The target was a universal stress protein from a Dehalococcoidia bacterium.

Target sequence: MAASSEQVFVVPLSTTPATLHALAVAGEAARHRRATILATYVVEVSREYPVDADLDMESRRGELVLRKAEQIATEGNFSIEADLLQARSAGRAILDEATRRGASVIVIGVPAADYGSLNLGRTAEYILRKAPCEVWLIREEGAPR

Starting minibinder sequence: RPVLGLRATANGIIVRFSFSGGGEGEVEGLSDEELEERVRELFEEASEQLPEDLDPDEEFEFILDLARAAYKAIRAAR

Backbone model:
């Protein structure tokens, strides 16, 4: 992928507001790089069900988040490619998608911590352990201390 | 082999980890004190672009906490 001006940024999304903040920052950074922003929401499927089970409520929740992501992209004058996946593990699904798309960066939103208690979360930690590419960590602006 | 970097934006500083082999800024094997010094060096360079109404000491502490948490996760893969 050397010399390509078309990079891919994978932005994992969840219902956590920090992930939409990370999307906005990624979109701003990508504006000067001609990058594709892949906004990815993963529905985790319990082992109790087939991985391709019809999880209507969870899928609707993901679609709502992706709709908000489209709004952020429109307001920020950048475009995204929205992606809704089902998998046993969000972290693994994000890494597999990043590898498949030849991603240059995975952009992780980290929620604001109360009283210095920082919580990366299971998915972020898994991505950091195994990432095939650069990882950006973006802390959500939280309530005043 | 992780390489730590910081990037200033209008809304704060991005903490970046690159995992390409053999690079400057490598943080593998650093003690907590060595990691703090590395973050301080990077922060001094990046913080010049922060809005002046932000408290640099508070921002540094936030960035250091984040870098430590991320580094801990990266090392746990060993």
């Amino acid at each position: 992928m050397a010399a390509s001006s078309e990079q891919v940024f994978v932005v994992p999304l969840s219902t956590t507001p920090a992930t939409l903040h990370a999307l906005a920052v990624a979109g701003e950074a990508a504006r000067h790089r001609r990058a594709t922003i892949l906004a990815t929401y993963v529905v985790e499927v319990s082992r109790e069900y087939p991985v391709d089970a019809d999880l209507d409520m969870e899928s609707r929740r993901g679609e709502l988040v992706l709709r908000k992501a489209e709004q952020i992209a429109t307001e920020g004058n950048f475009s995204i490619e929205a992606d809704l996946l089902q998998a046993r593990s969000a972290g693994r699904a994000i890494l597999d998608e990043a590898t498949r798309r030849g991603a240059s960066v995975i952009v992780i939103g980290v929620p604001a911590a109360d009283y210095g208690s920082l919580n990366l979360g299971r998915t972020a930690e898994y991505i950091l352990r195994k990432a095939p590419c650069e990882v950006w960590l973006i802390r959500e602006e939280g309530a005043p201390r | 082999r992780p390489v730590l970097g910081l990037r200033a934006t209008a809304n704060g500083i991005i903490v970046r980890f690159s995992f390409s082999g053999g690079g400057e800024g490598e943080v593998e094997g650093l003690s907590d004190e060595e990691l703090e010094e590395r973050v301080r060096e990077l922060f001094e360079e990046a913080s010049e672009q922060l809005p002046e109404d932000l408290d640099p000491d508070e921002e540094f502490e936030f960035i250091l906490d984040l870098a430590r948490a991320a580094y801990k996760a990266i090392r746990a893969a060993r």

None of these binders was made or assayed; all structures and binding outcomes are predictions.

## Trial 1: Asn11Asp

The binder with Asn11Asp was predicted to bind more avidly than the starting design. In a binder loop, Asn11 had only grazed target His21 and Glu141, whereas Asp11 settled against His21. Binder Ala70 also gained contact with target Leu128. A closer fit at the histidine may have helped, and the swap was kept.

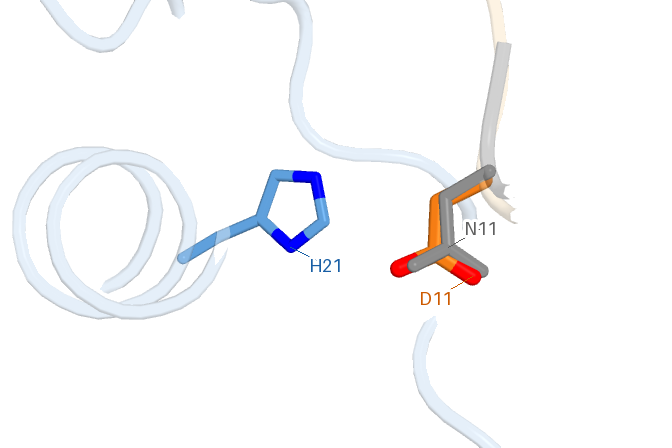
Asn11Asp beside target His21, with the old side chain gray, the new one orange and the target blue. Each close-up shows one of several predicted models, with close polar atoms joined by dashes; the text follows the consensus of the predictions, so the two can differ.

## Trial 2: Asp11Asn and Phe17Met

Checked in silico, Asp11Asn with Phe17Met looked like a downgrade from the best design so far. The restored Asn11 still touched target His21. In the binder's second strand, Met17 preserved the backbone hydrogen bond to target Val135 but lay against Leu128 instead of Leu137. Losing either the charge or the aromatic ring could have been responsible; neither swap was kept.

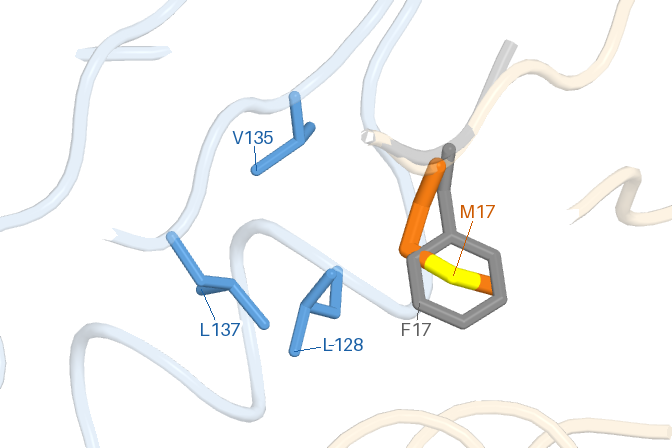
Phe17Met with target Leu128, Val135 and Leu137.

## Trial 3: Ile14His and Ala76Glu

Carrying Ile14His and Ala76Glu, the binder was greatly impaired in predicted binding relative to the best design so far. Ile14, in the second strand, had nestled against target Val25, Trp136 and Ile138; histidine retained only Ile138. Glu76, in the second helix, merely brushed target Arg129. A polar ring probably suited the hydrophobic patch poorly, although the swaps were not separated. Both were dropped.

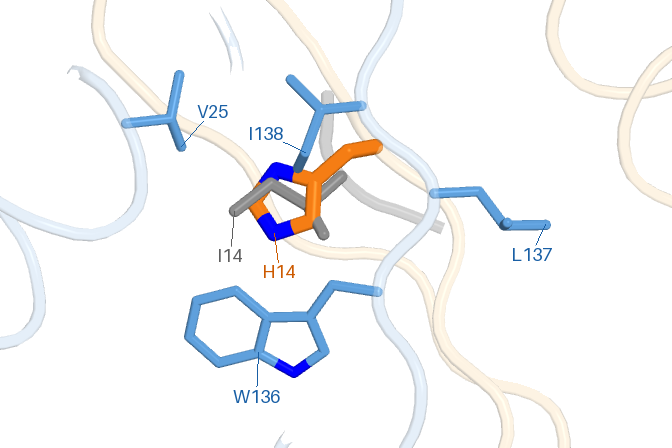
Ile14His with target Val25, Trp136, Leu137 and Ile138.

## Trial 4: Lys72Arg

With Lys72Arg, the binder was expected to bind less avidly than the best design so far. Neither residue at this second-helix position touched the target consistently, so the contacts did not explain the loss. Lysine stayed.

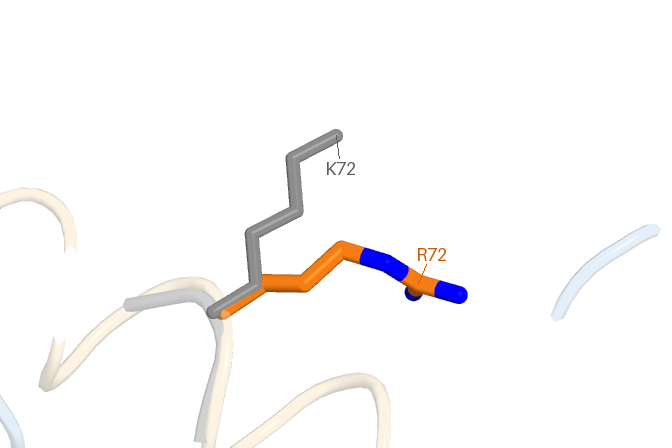
Lys72Arg, with no target residue near enough to draw.

## Trial 5: Arg16Pro and Glu59Ser

In the model, Arg16Pro with Glu59Ser looked like a severe downgrade, and both were discarded. Pro16 still touched target Trp136 but lost arginine's salt bridge to Glu134, and binder Val15 stopped packing against target Leu137. Binder position 59 had no stable contact before or after. Proline lacks an amide hydrogen and restricts the backbone, so it may have distorted the second strand where it paired with the target.

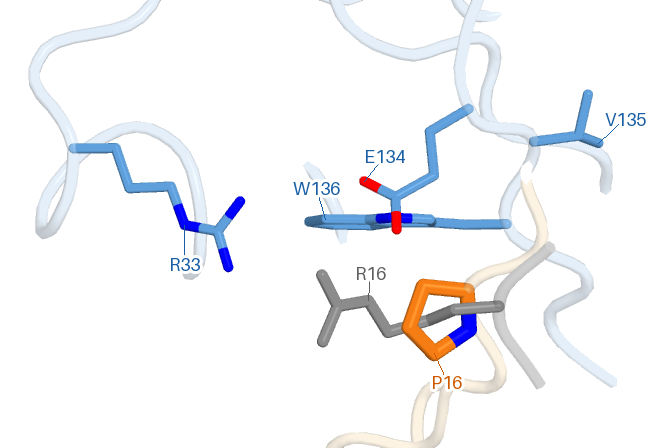
Arg16Pro with target Arg33, Glu134, Val135 and Trp136.

## Trial 6: Glu59Asn

Glu59Asn left the binder impaired in computed binding relative to the best design so far and was not kept. It removed a negative charge from the second helix, but neither side chain steadily engaged the target, leaving the cause unclear.

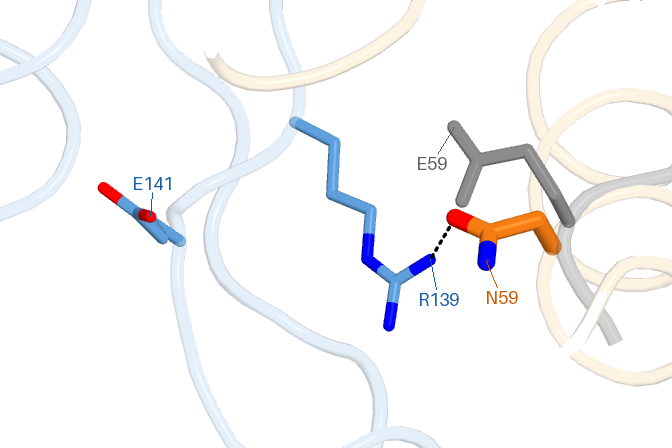
Glu59Asn with target Arg139 and Glu141.

## Trial 7: Arg16Tyr

The binder with Arg16Tyr was predicted to bind about as avidly as the best design so far, which stood. Tyrosine rested against target Glu134 and Trp136, giving up the Glu134 salt bridge but also removing a positive charge near target Arg33. These effects may have cancelled. New contacts elsewhere, including binder Arg7 with target Trp136, brought no net gain.

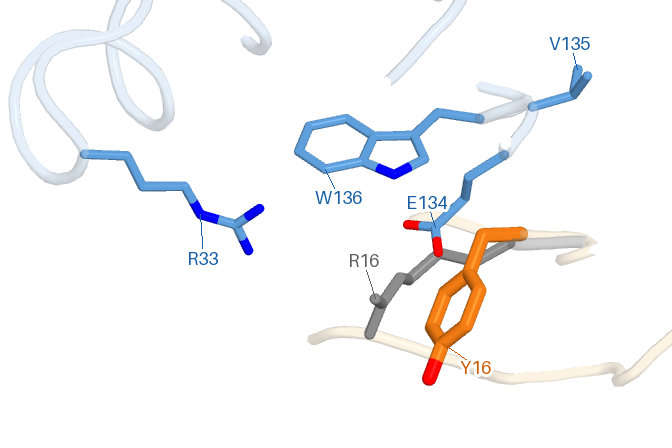
Arg16Tyr with target Arg33, Glu134, Val135 and Trp136.

## Trial 8: Ala73Val

Assessed computationally, Ala73Val looked like an upgrade and was carried forward. In the binder's second helix, alanine had touched target Glu125 and Leu128, while valine here touched only Glu125. The larger side chain may have filled the space against the target helix better, though the contacts alone did not explain the gain.

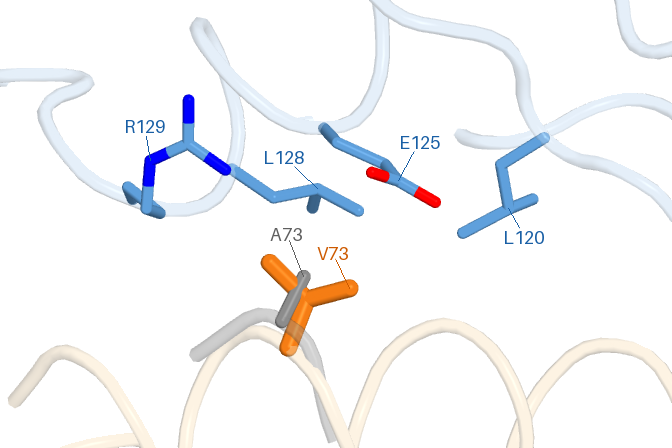
Ala73Val with target Leu120, Glu125, Leu128 and Arg129.

## Trial 9: Glu58Arg

Carrying Glu58Arg, the binder was essentially unchanged in predicted binding. This second-helix position made no lasting target contact with either charge. Binder Asp65 gained a salt bridge to target Arg139 without evident benefit, and the swap was dropped.

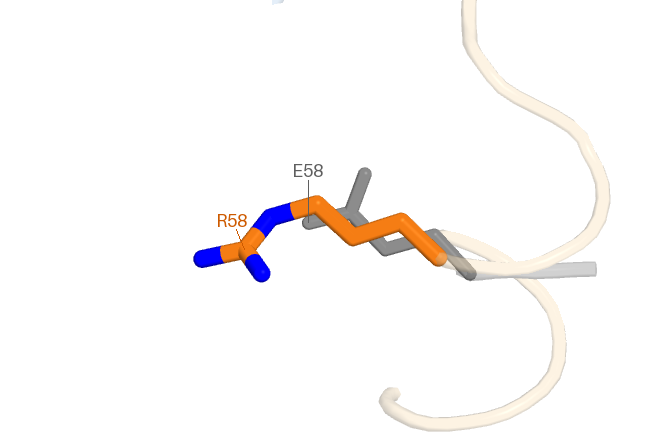
Glu58Arg, with no target residue near enough to draw.

## Trial 10: Asp11Tyr and Phe62Ile

The binder with Asp11Tyr and Phe62Ile was expected to bind more avidly than the best design so far. Whereas Asp11 had reached only target His21, tyrosine lay along that helix, also covering Ala24, Val25 and Glu28. In the binder's second helix, Ile62 kept the contact with target Arg139 and added Tyr115. Binder Asp65 also met Tyr115, and binder Arg7 hydrogen-bonded to the backbone of target Ala29. Broader packing at either site could explain the gain. Both swaps were kept.

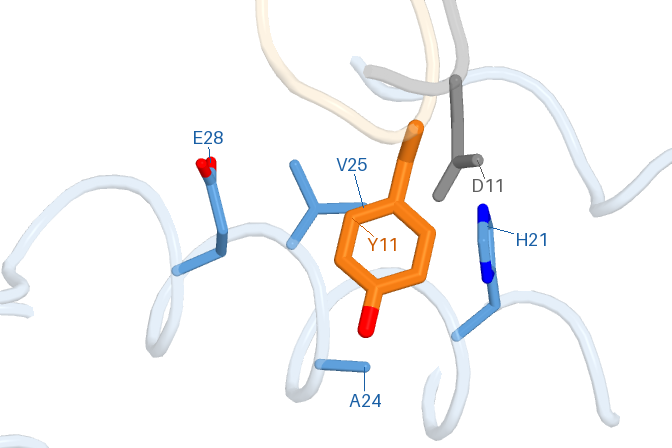
Asp11Tyr with target His21, Ala24, Val25 and Glu28.

## Trial 11: Arg16Tyr

Modelled on the updated design, Arg16Tyr looked like a wash and was not adopted. Tyrosine again preserved packing against target Glu134 and Trp136 without the salt bridge, suggesting that this charge pair was dispensable.

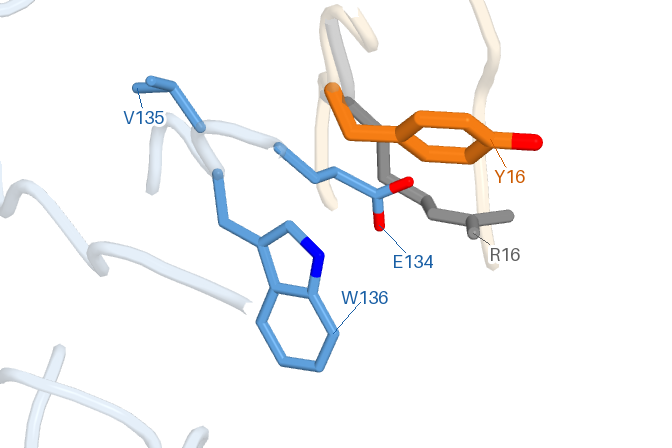
Arg16Tyr with target Glu134, Val135 and Trp136.

## Trial 12: Ile14Ser

With Ile14Ser, predicted binding was severely impaired relative to the best design so far. The small, polar serine held none of isoleucine's contacts with target Val25, Trp136 and Ile138. The binder shifted, and its Arg7 lost hold of target Ala29. This single swap pointed to Ile14 as a hydrophobic anchor, and isoleucine stayed.

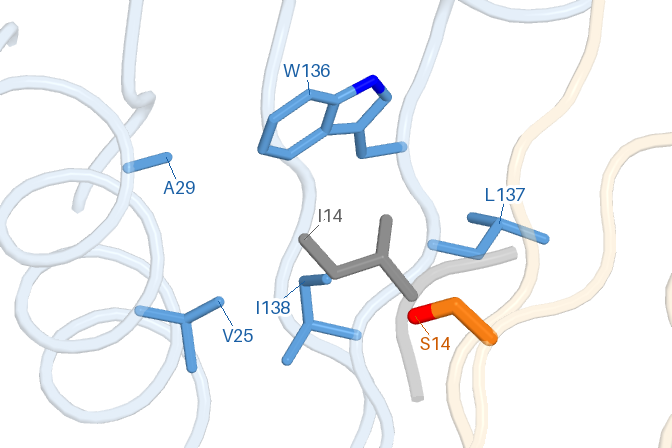
Ile14Ser with target Val25, Ala29, Trp136, Leu137 and Ile138.

## Trial 13: Phe19Ile

The binder with Phe19Ile was predicted to bind less avidly than the best design so far and was set aside. In the loop after the second strand, phenylalanine had leaned on target Val135; isoleucine met Leu128 instead. Binder Arg78 also lost its hydrogen bonds to the target backbone at Leu128, Arg129 and Ala131. The ring may have helped seat this end of the interface.

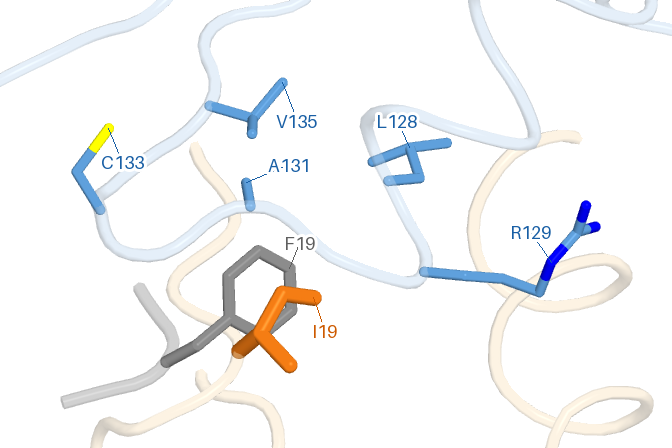
Phe19Ile with target Leu128, Arg129, Ala131, Cys133 and Val135.

## Trial 14: Phe17Tyr

Checked in silico, Phe17Tyr looked like a major downgrade and was rejected. Binder Phe17 had lain against target Leu137 while its backbone paired with Val135. The variant could not be placed reliably on the target, so its contacts were unknown. The added hydroxyl may have been hard to accommodate in a close, nonpolar site.

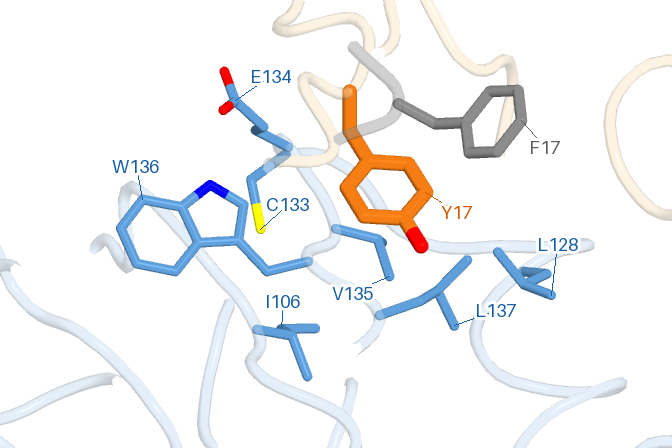
Phe17Tyr overlaid on the earlier design's pose, with target residues including Ile106, Leu128, Val135 and Leu137.

## Trial 15: Arg16Trp and Phe19Met

Carrying Arg16Trp and Phe19Met, the binder was impaired in computed binding, and neither swap was kept. Trp16 touched target Glu134 and Trp136 without the salt bridge, while Met19 lost target Val135 and found no steady partner. Because binder position 16 had tolerated tyrosine, losing Phe19 seemed the likelier cause, although neither swap was tried alone.

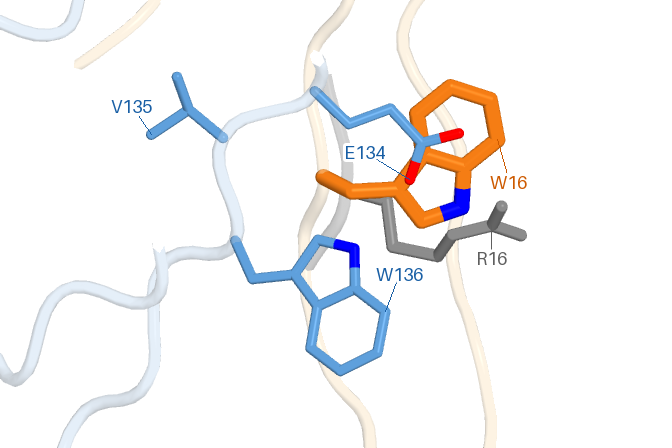
Arg16Trp with target Glu134, Val135 and Trp136.

## Trial 16: Tyr11Asp and Ala69Glu

With Tyr11Asp and Ala69Glu, the binder was expected to bind less avidly than the best design so far. Asp11 retained target His21 but gave up Ala24, Val25 and Glu28. Glu69, in the second helix, touched target Leu118 and Leu120 as alanine had, now placing a charge beside them. Either lost coverage or that mismatch could have hurt, and both swaps were dropped.

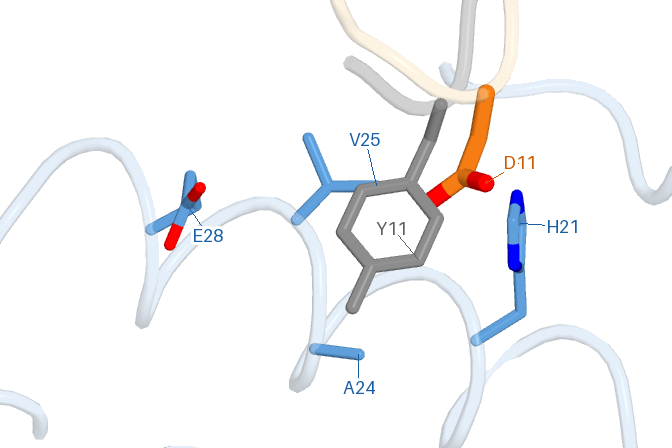
Tyr11Asp with target His21, Ala24, Val25 and Glu28.

## Final design

The best design overall came from trial 10 and differed from the start by Asn11Tyr, Phe62Ile and Ala73Val. It was predicted to bind far better than the starting binder, with a confidently modelled interface.

Final sequence: RPVLGLRATAYGIIVRFSFSGGGEGEVEGLSDEELEERVRELFEEASEQLPEDLDPDEEFEIILDLARAAYKVIRAAR

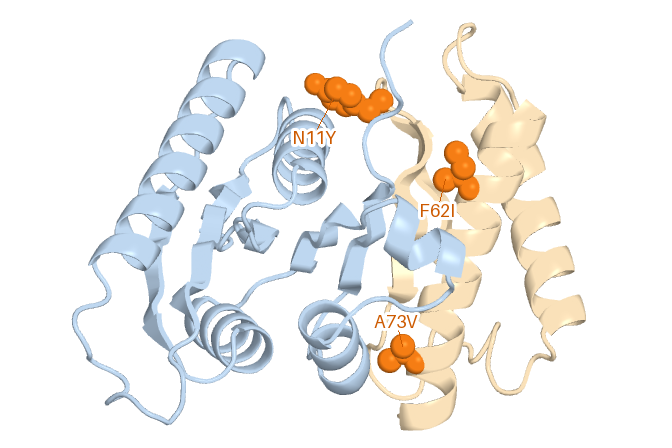
The final complex, with the target pale blue, the binder pale orange and side chains that differ from the start as orange spheres.

## What the predictions favored

The predictions favored a binder strand paired through the backbones of Val15 and Phe17 with target Leu137 and Val135. Around that pairing they preferred hydrophobic side chains: Ile14 against target Val25, Trp136 and Ile138, and phenylalanine at binder positions 17 and 19. Position 16 accepted arginine or tyrosine.

In the binder's second helix, they favored valine over alanine at 73, which faced target Glu125 and Leu128 in the final model. Tyr11 along the target's His21 helix and Ile62 against target Tyr115 and Arg139 were favored as a pair. Binder Leu66 and Ile74 supplied further nonpolar packing, and Arg7 and Arg78 bonded to the target backbone, though none of these was varied.

The predictions argued most strongly against a polar residue at binder position 14, tyrosine at 17 and, from a paired swap, proline at 16. Glutamate at 69 was also suspect. Finally, they favored leaving binder Glu59 and Lys72 alone: both seemed idle when swapped, yet in the final model they engaged target Arg139 and the Leu118 backbone, respectively.